The target was a DinB-like domain-containing protein from Bacteroidota: MHAEQRKKLINELTDLIRGGNAHVTLEEAITGVPAHLRTVIPDNLPYSIWQLLEHIRIAQKDIVDFSISKDYKTLIWPDEYWPQPTDNVSDEQWEDSVAEINDDQRRFFDLLRDESKDLFSPLPWGSGQNIVREAMLIADHNSYHIAEIIVARRLLGIWK

The starting design was an 86-residue minibinder: GAGLSKRELRRILQAAPDLTANELIEAFAQAIARNGHDPNFVHYLRRKQAELREHPEKAKQVRLQVLAIGIEQYFYNKRHGLPDDD

The site combined helical residues of the target, including H55, D62, I63, R133, L137 and H141, with loop residues around P46 and W77. The binder laid its fourth helix across this surface, while its third helix met the target's I76, P78 and D79. Nothing was tested at the bench, so all structures and effects on binding here are computed.

The first trial was K78→Y, in the binder's fourth helix. The lysine hydrogen-bonded through its backbone to the target's R133, with the two positive charges close together. The mutant outperformed the starting design in silico and became the current lead. Tyrosine kept the backbone bond and packed against the target's R133 and L137, probably replacing repulsion with a useful contact surface.

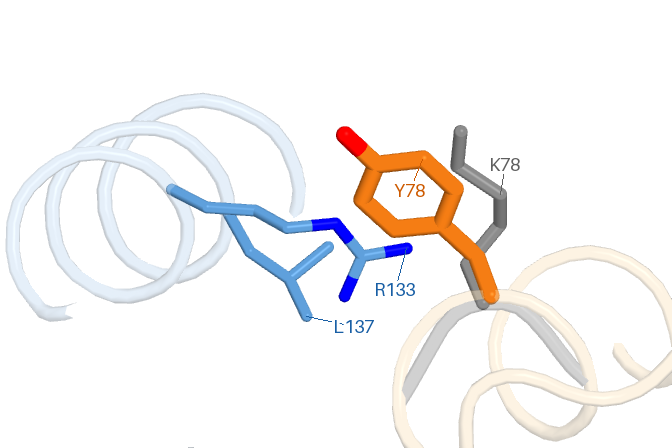
K78→Y beside the target's R133 and L137, with the old side chain in gray, the new one in orange and target residues in blue. In every panel, a dashed line is a polar contact in that particular model; the discussion ignores those that don't recur across predictions.

Next came I69→Y, at an isoleucine in the same helix that rested on the target's W77, P78 and W82. The result was a large predicted loss. Tyrosine hydrogen-bonded to W77 but no longer reached W82, and the binder's E72 lost its bond to the target's H55. The ring may have been too bulky for this spot.

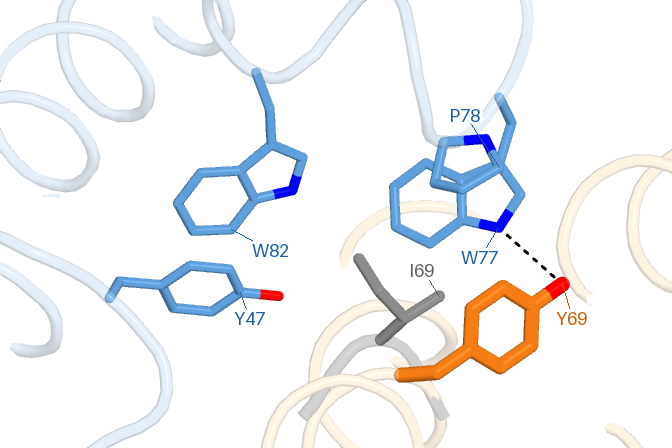
I69→Y with the target's Y47, W77, P78 and W82.

One turn earlier, Q65→T replaced a glutamine that lay against the target's P46 and hydrogen-bonded to its backbone. Predicted binding was essentially unchanged, and the mutation was not kept. Threonine only grazed P46, but the binder's Q61 picked up a bond to the backbone of the target's L45, perhaps compensating. E72 lost its bond to H55 here too, so that alone was unlikely to explain the previous result.

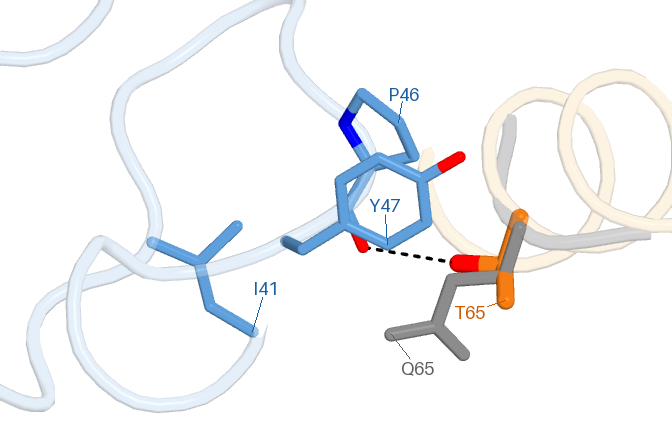
Q65→T near the target's I41, P46 and Y47.

R79→G removed an arginine near the end of the fourth helix that formed a salt bridge with the target's D62, packed on F66 and made a backbone hydrogen bond to Q129. This was computed to be unfavorable. Glycine retained only the backbone bond, and the binder's F75 slipped off the target's Y81. The missing charge pair and packing were the likely cost, though glycine also tends to weaken helices.

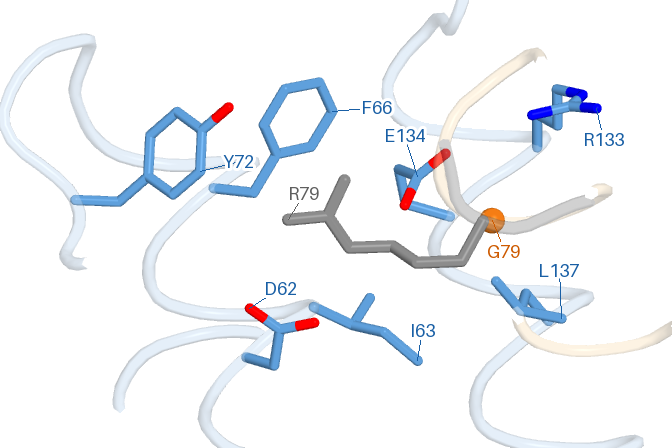
R79→G with target residues including D62, I63, F66 and L137.

The following trial paired N40→D in the third helix with Q73→M in the fourth. The asparagine touched the target's I76, while the glutamine both packed on and hydrogen-bonded to W77. The pair performed about as well as the current lead in silico and was set aside. Both new residues kept the packing, and the hydrogen bond to W77 appeared dispensable, unless the two effects canceled.

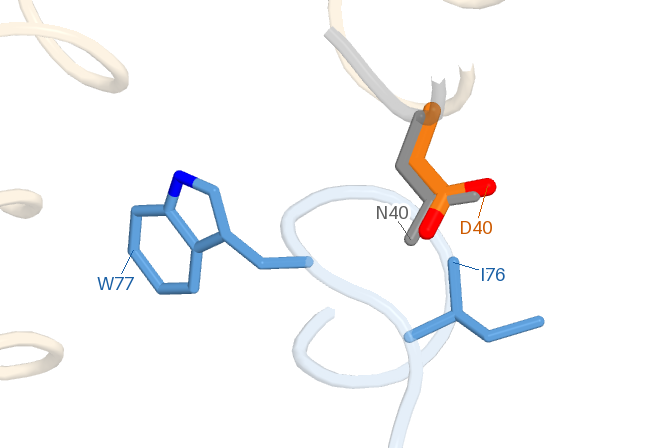
N40→D beside the target's I76 and W77.

Y78→R revisited the tyrosine lying against the target's R133 and L137. Arginine was predicted to impair binding. The backbone bond to R133 survived, but the packing disappeared and like charges were neighbors again. Lysine and arginine both trailing tyrosine suggested that this position suited an uncharged ring better than a cation.

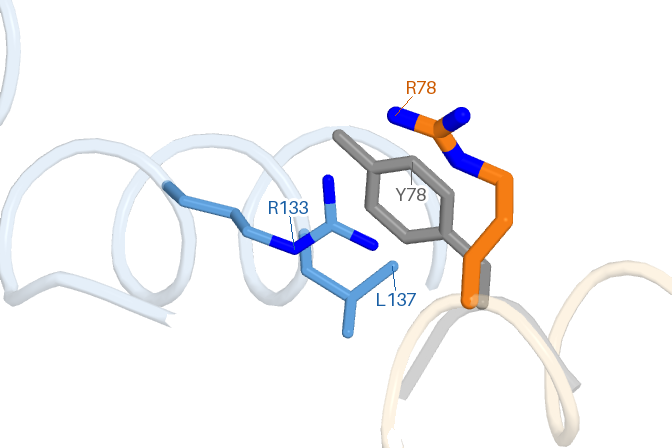
Y78→R next to the target's R133 and L137.

Q73→V and F75→L were then tried together. The glutamine bonded to the target's W77, and the phenylalanine, also in the fourth helix, nestled among A59, I63, Y81, L137 and H141. This design badly underperformed the current lead in silico. Valine still packed on W77, but leucine reached only H141. Since methionine at 73 had given up the hydrogen bond without apparent cost, the underfilled pocket was the stronger suspect, although neither mutation was isolated.

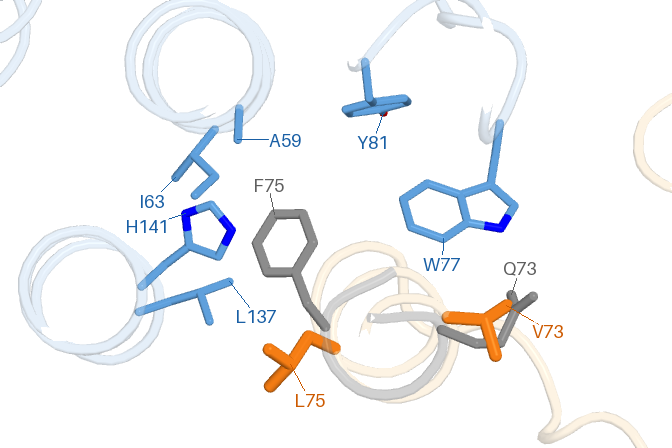
F75→L and Q73→V with the target's A59, I63, W77, Y81, L137 and H141.

Another trial combined Q65→V, at the glutamine bonded to the backbone of the target's P46, with A68→F, at a fourth-helix alanine touching P46 and Y47. The computed effect was neutral, and the current lead stayed. Phenylalanine extended to the target's W82 and E148, and valine packed on P46 without the hydrogen bond. Meanwhile the binder's L64 lost touch with L45 and P46, so the new contacts may simply have replaced old ones.

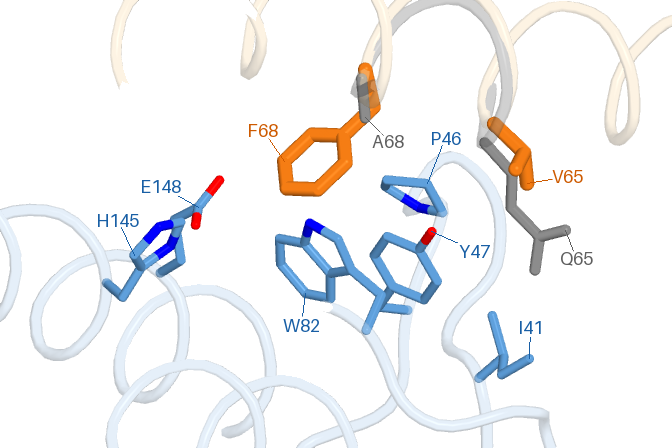
A68→F and Q65→V with target residues including P46, Y47, W82 and E148.

Y76→M changed a fourth-helix tyrosine that leaned on the target's W77 and Y81. There was no clear predicted gain or loss, and tyrosine was retained. Methionine packed on the same rings, suggesting that a flexible nonpolar chain could do this job about as well as an aromatic one.

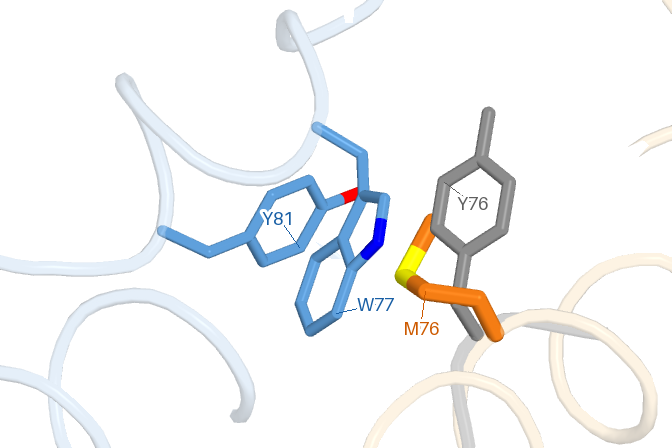
Y76→M against the target's W77 and Y81.

I71→L was next paired with F75→L. The binder's isoleucine only brushed the target's Y144, whereas the phenylalanine filled the pocket between I63, Y81, L137 and their neighbors. Together they were computed to be strongly unfavorable. L71 made no lasting contact, and L75 merely skimmed the target's H141. A second large drop involving F75→L strengthened the inference that leucine could not replace the ring.

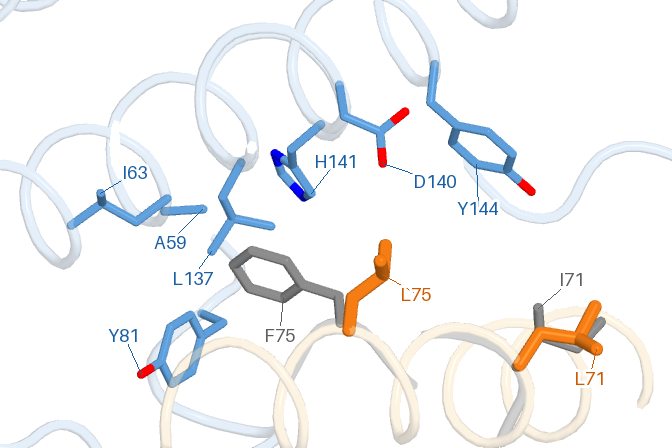
F75→L and I71→L with target residues including I63, Y81, L137, H141 and Y144.

In the third helix, N40→D was combined with Y44→H. The asparagine sat against the target's I76 and the tyrosine against P78. The pair was predicted to improve binding, and both joined Y78 in the current lead. Aspartate stayed on I76, while histidine kept the P78 contact and added a hydrogen bond to the target's D79. The binder's F41 also settled onto W77 and P78. Histidine's combination of a compact ring and a hydrogen-bond donor offered a plausible explanation, but it was never tested without D40, so the credit belonged to the pair.

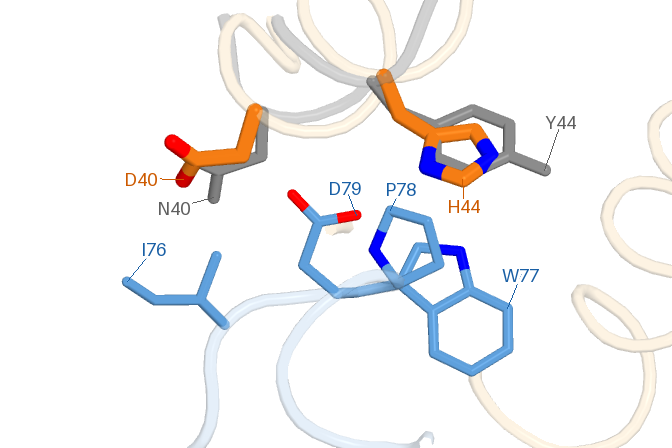
N40→D and Y44→H with the target's I76, W77, P78 and D79.

F41→K then changed that third-helix phenylalanine resting on the target's W77 and P78. It brought a predicted loss. Lysine found no stable partner on the target, probably because a flexible, charged chain was a poor substitute for a flat face against tryptophan and proline.

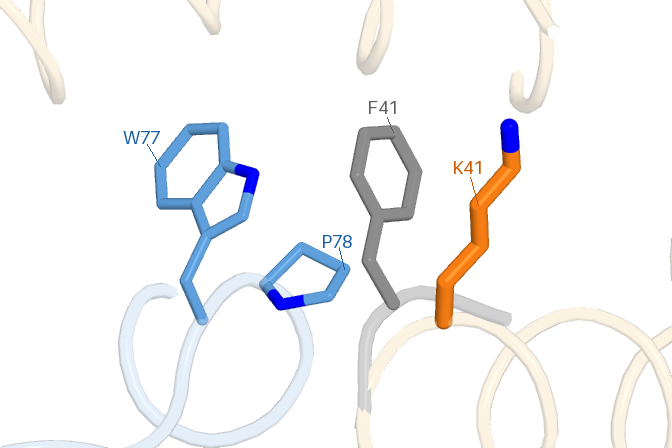
F41→K near the target's W77 and P78.

H44→R replaced the histidine that packed on the target's P78 and bonded to D79. This was predicted to impair binding severely. Although arginine might have paired with the aspartate, it held no lasting contact with the target. The binder shifted its pose, and its I69 left the target's W82. Both tyrosine and histidine had packed on P78, so a ring probably mattered more here than a positive charge.

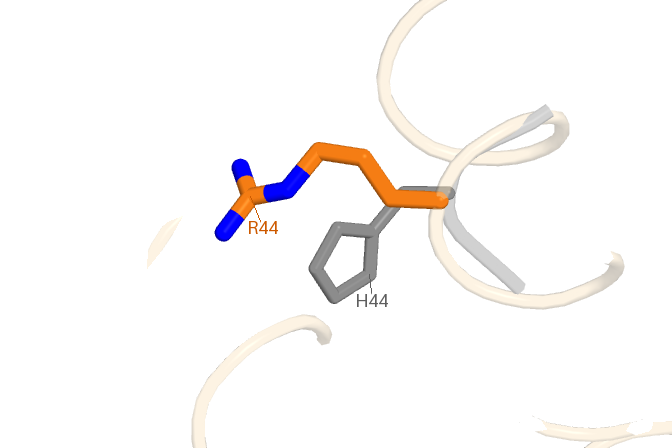
H44→R, with the old binder overlaid on the new pose and no target residue near enough to draw.

R79→T was tried with G81→Y, in the loop after the fourth helix. The arginine paired with the target's D62, packed on F66 and L137 and made a backbone bond to Q129, while the glycine lightly touched S127, Q129 and R133. A large predicted loss followed. Threonine kept L137 and made a backbone bond to R133 instead, but lost D62 and F66. The new tyrosine packed on S127, and the binder's F41 came away from W77 and P78. Losing the salt bridge fit the earlier R79→G result, though replacing a flexible loop glycine may also have contributed.

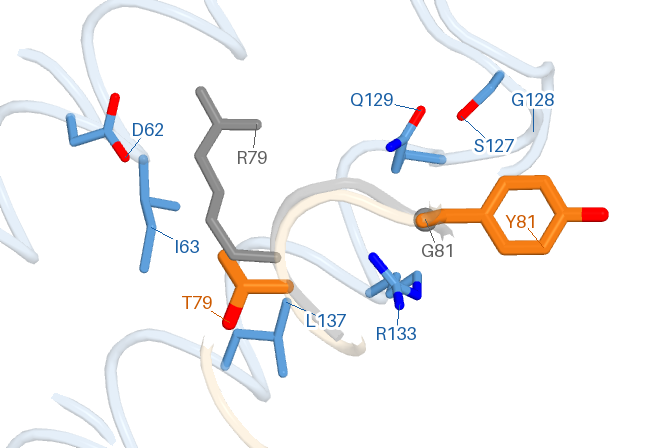
R79→T and G81→Y with target residues including D62, S127, Q129, R133 and L137.

D38→E, in the loop before the third helix, came with F75→H. The aspartate scarcely reached the target's W77, and the phenylalanine occupied the pocket lined by A59, I63, Y81, L137 and H141. The double mutant underperformed in silico by a wide margin. Neither new residue held a contact, and the binder's R79 lost D62, F66 and Q129. Histidine was probably too small and polar for this largely hydrophobic pocket, though a contribution from E38 could not be excluded.

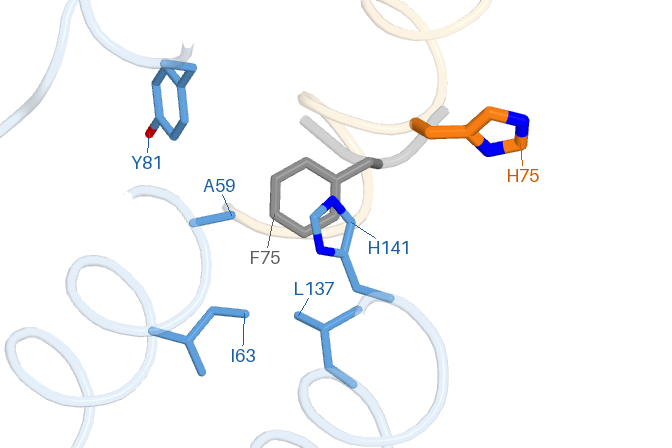
F75→H with the target's A59, I63, Y81, L137 and H141.

The best design overall carried N40→D, Y44→H and K78→Y, and it far outperformed the starting design in silico, with a confidently modelled interface: GAGLSKRELRRILQAAPDLTANELIEAFAQAIARNGHDPDFVHHLRRKQAELREHPEKAKQVRLQVLAIGIEQYFYNYRHGLPDDD

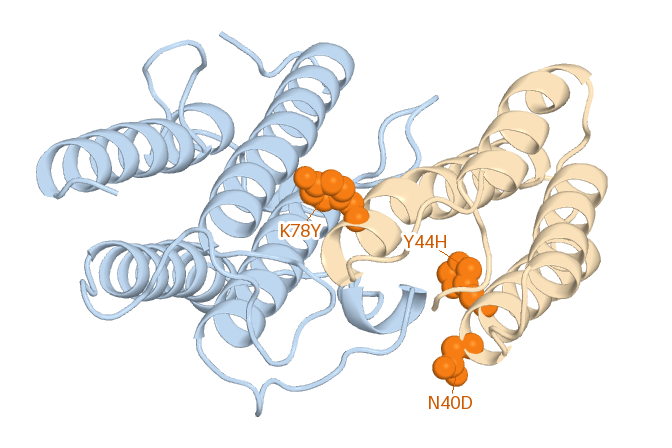
The final complex, with the target in pale blue, the binder in pale orange and side chains that differ from the start as orange spheres.

For this target, the predictions favored a fourth helix with phenylalanine at 75 in the pocket around the target's I63, Y81 and L137, tyrosine at 78 against R133, arginine at 79 to pair with D62, and isoleucine at 69 against P78 and W82. The binder's E72 bonded to the target's H55 and H145, but was never varied. On the third helix, they favored phenylalanine at 41 over the target's W77 and P78, and histidine at 44, accompanied by D40, to reach P78 and D79. Binder positions 65, 68, 73 and 76 appeared more forgiving, though 68 and 73 were only changed in pairs. The changes to avoid were a positive charge at 41, 44 or 78, tyrosine at 69, a short side chain at 79 and, judging from paired mutations, a smaller or more polar residue at 75.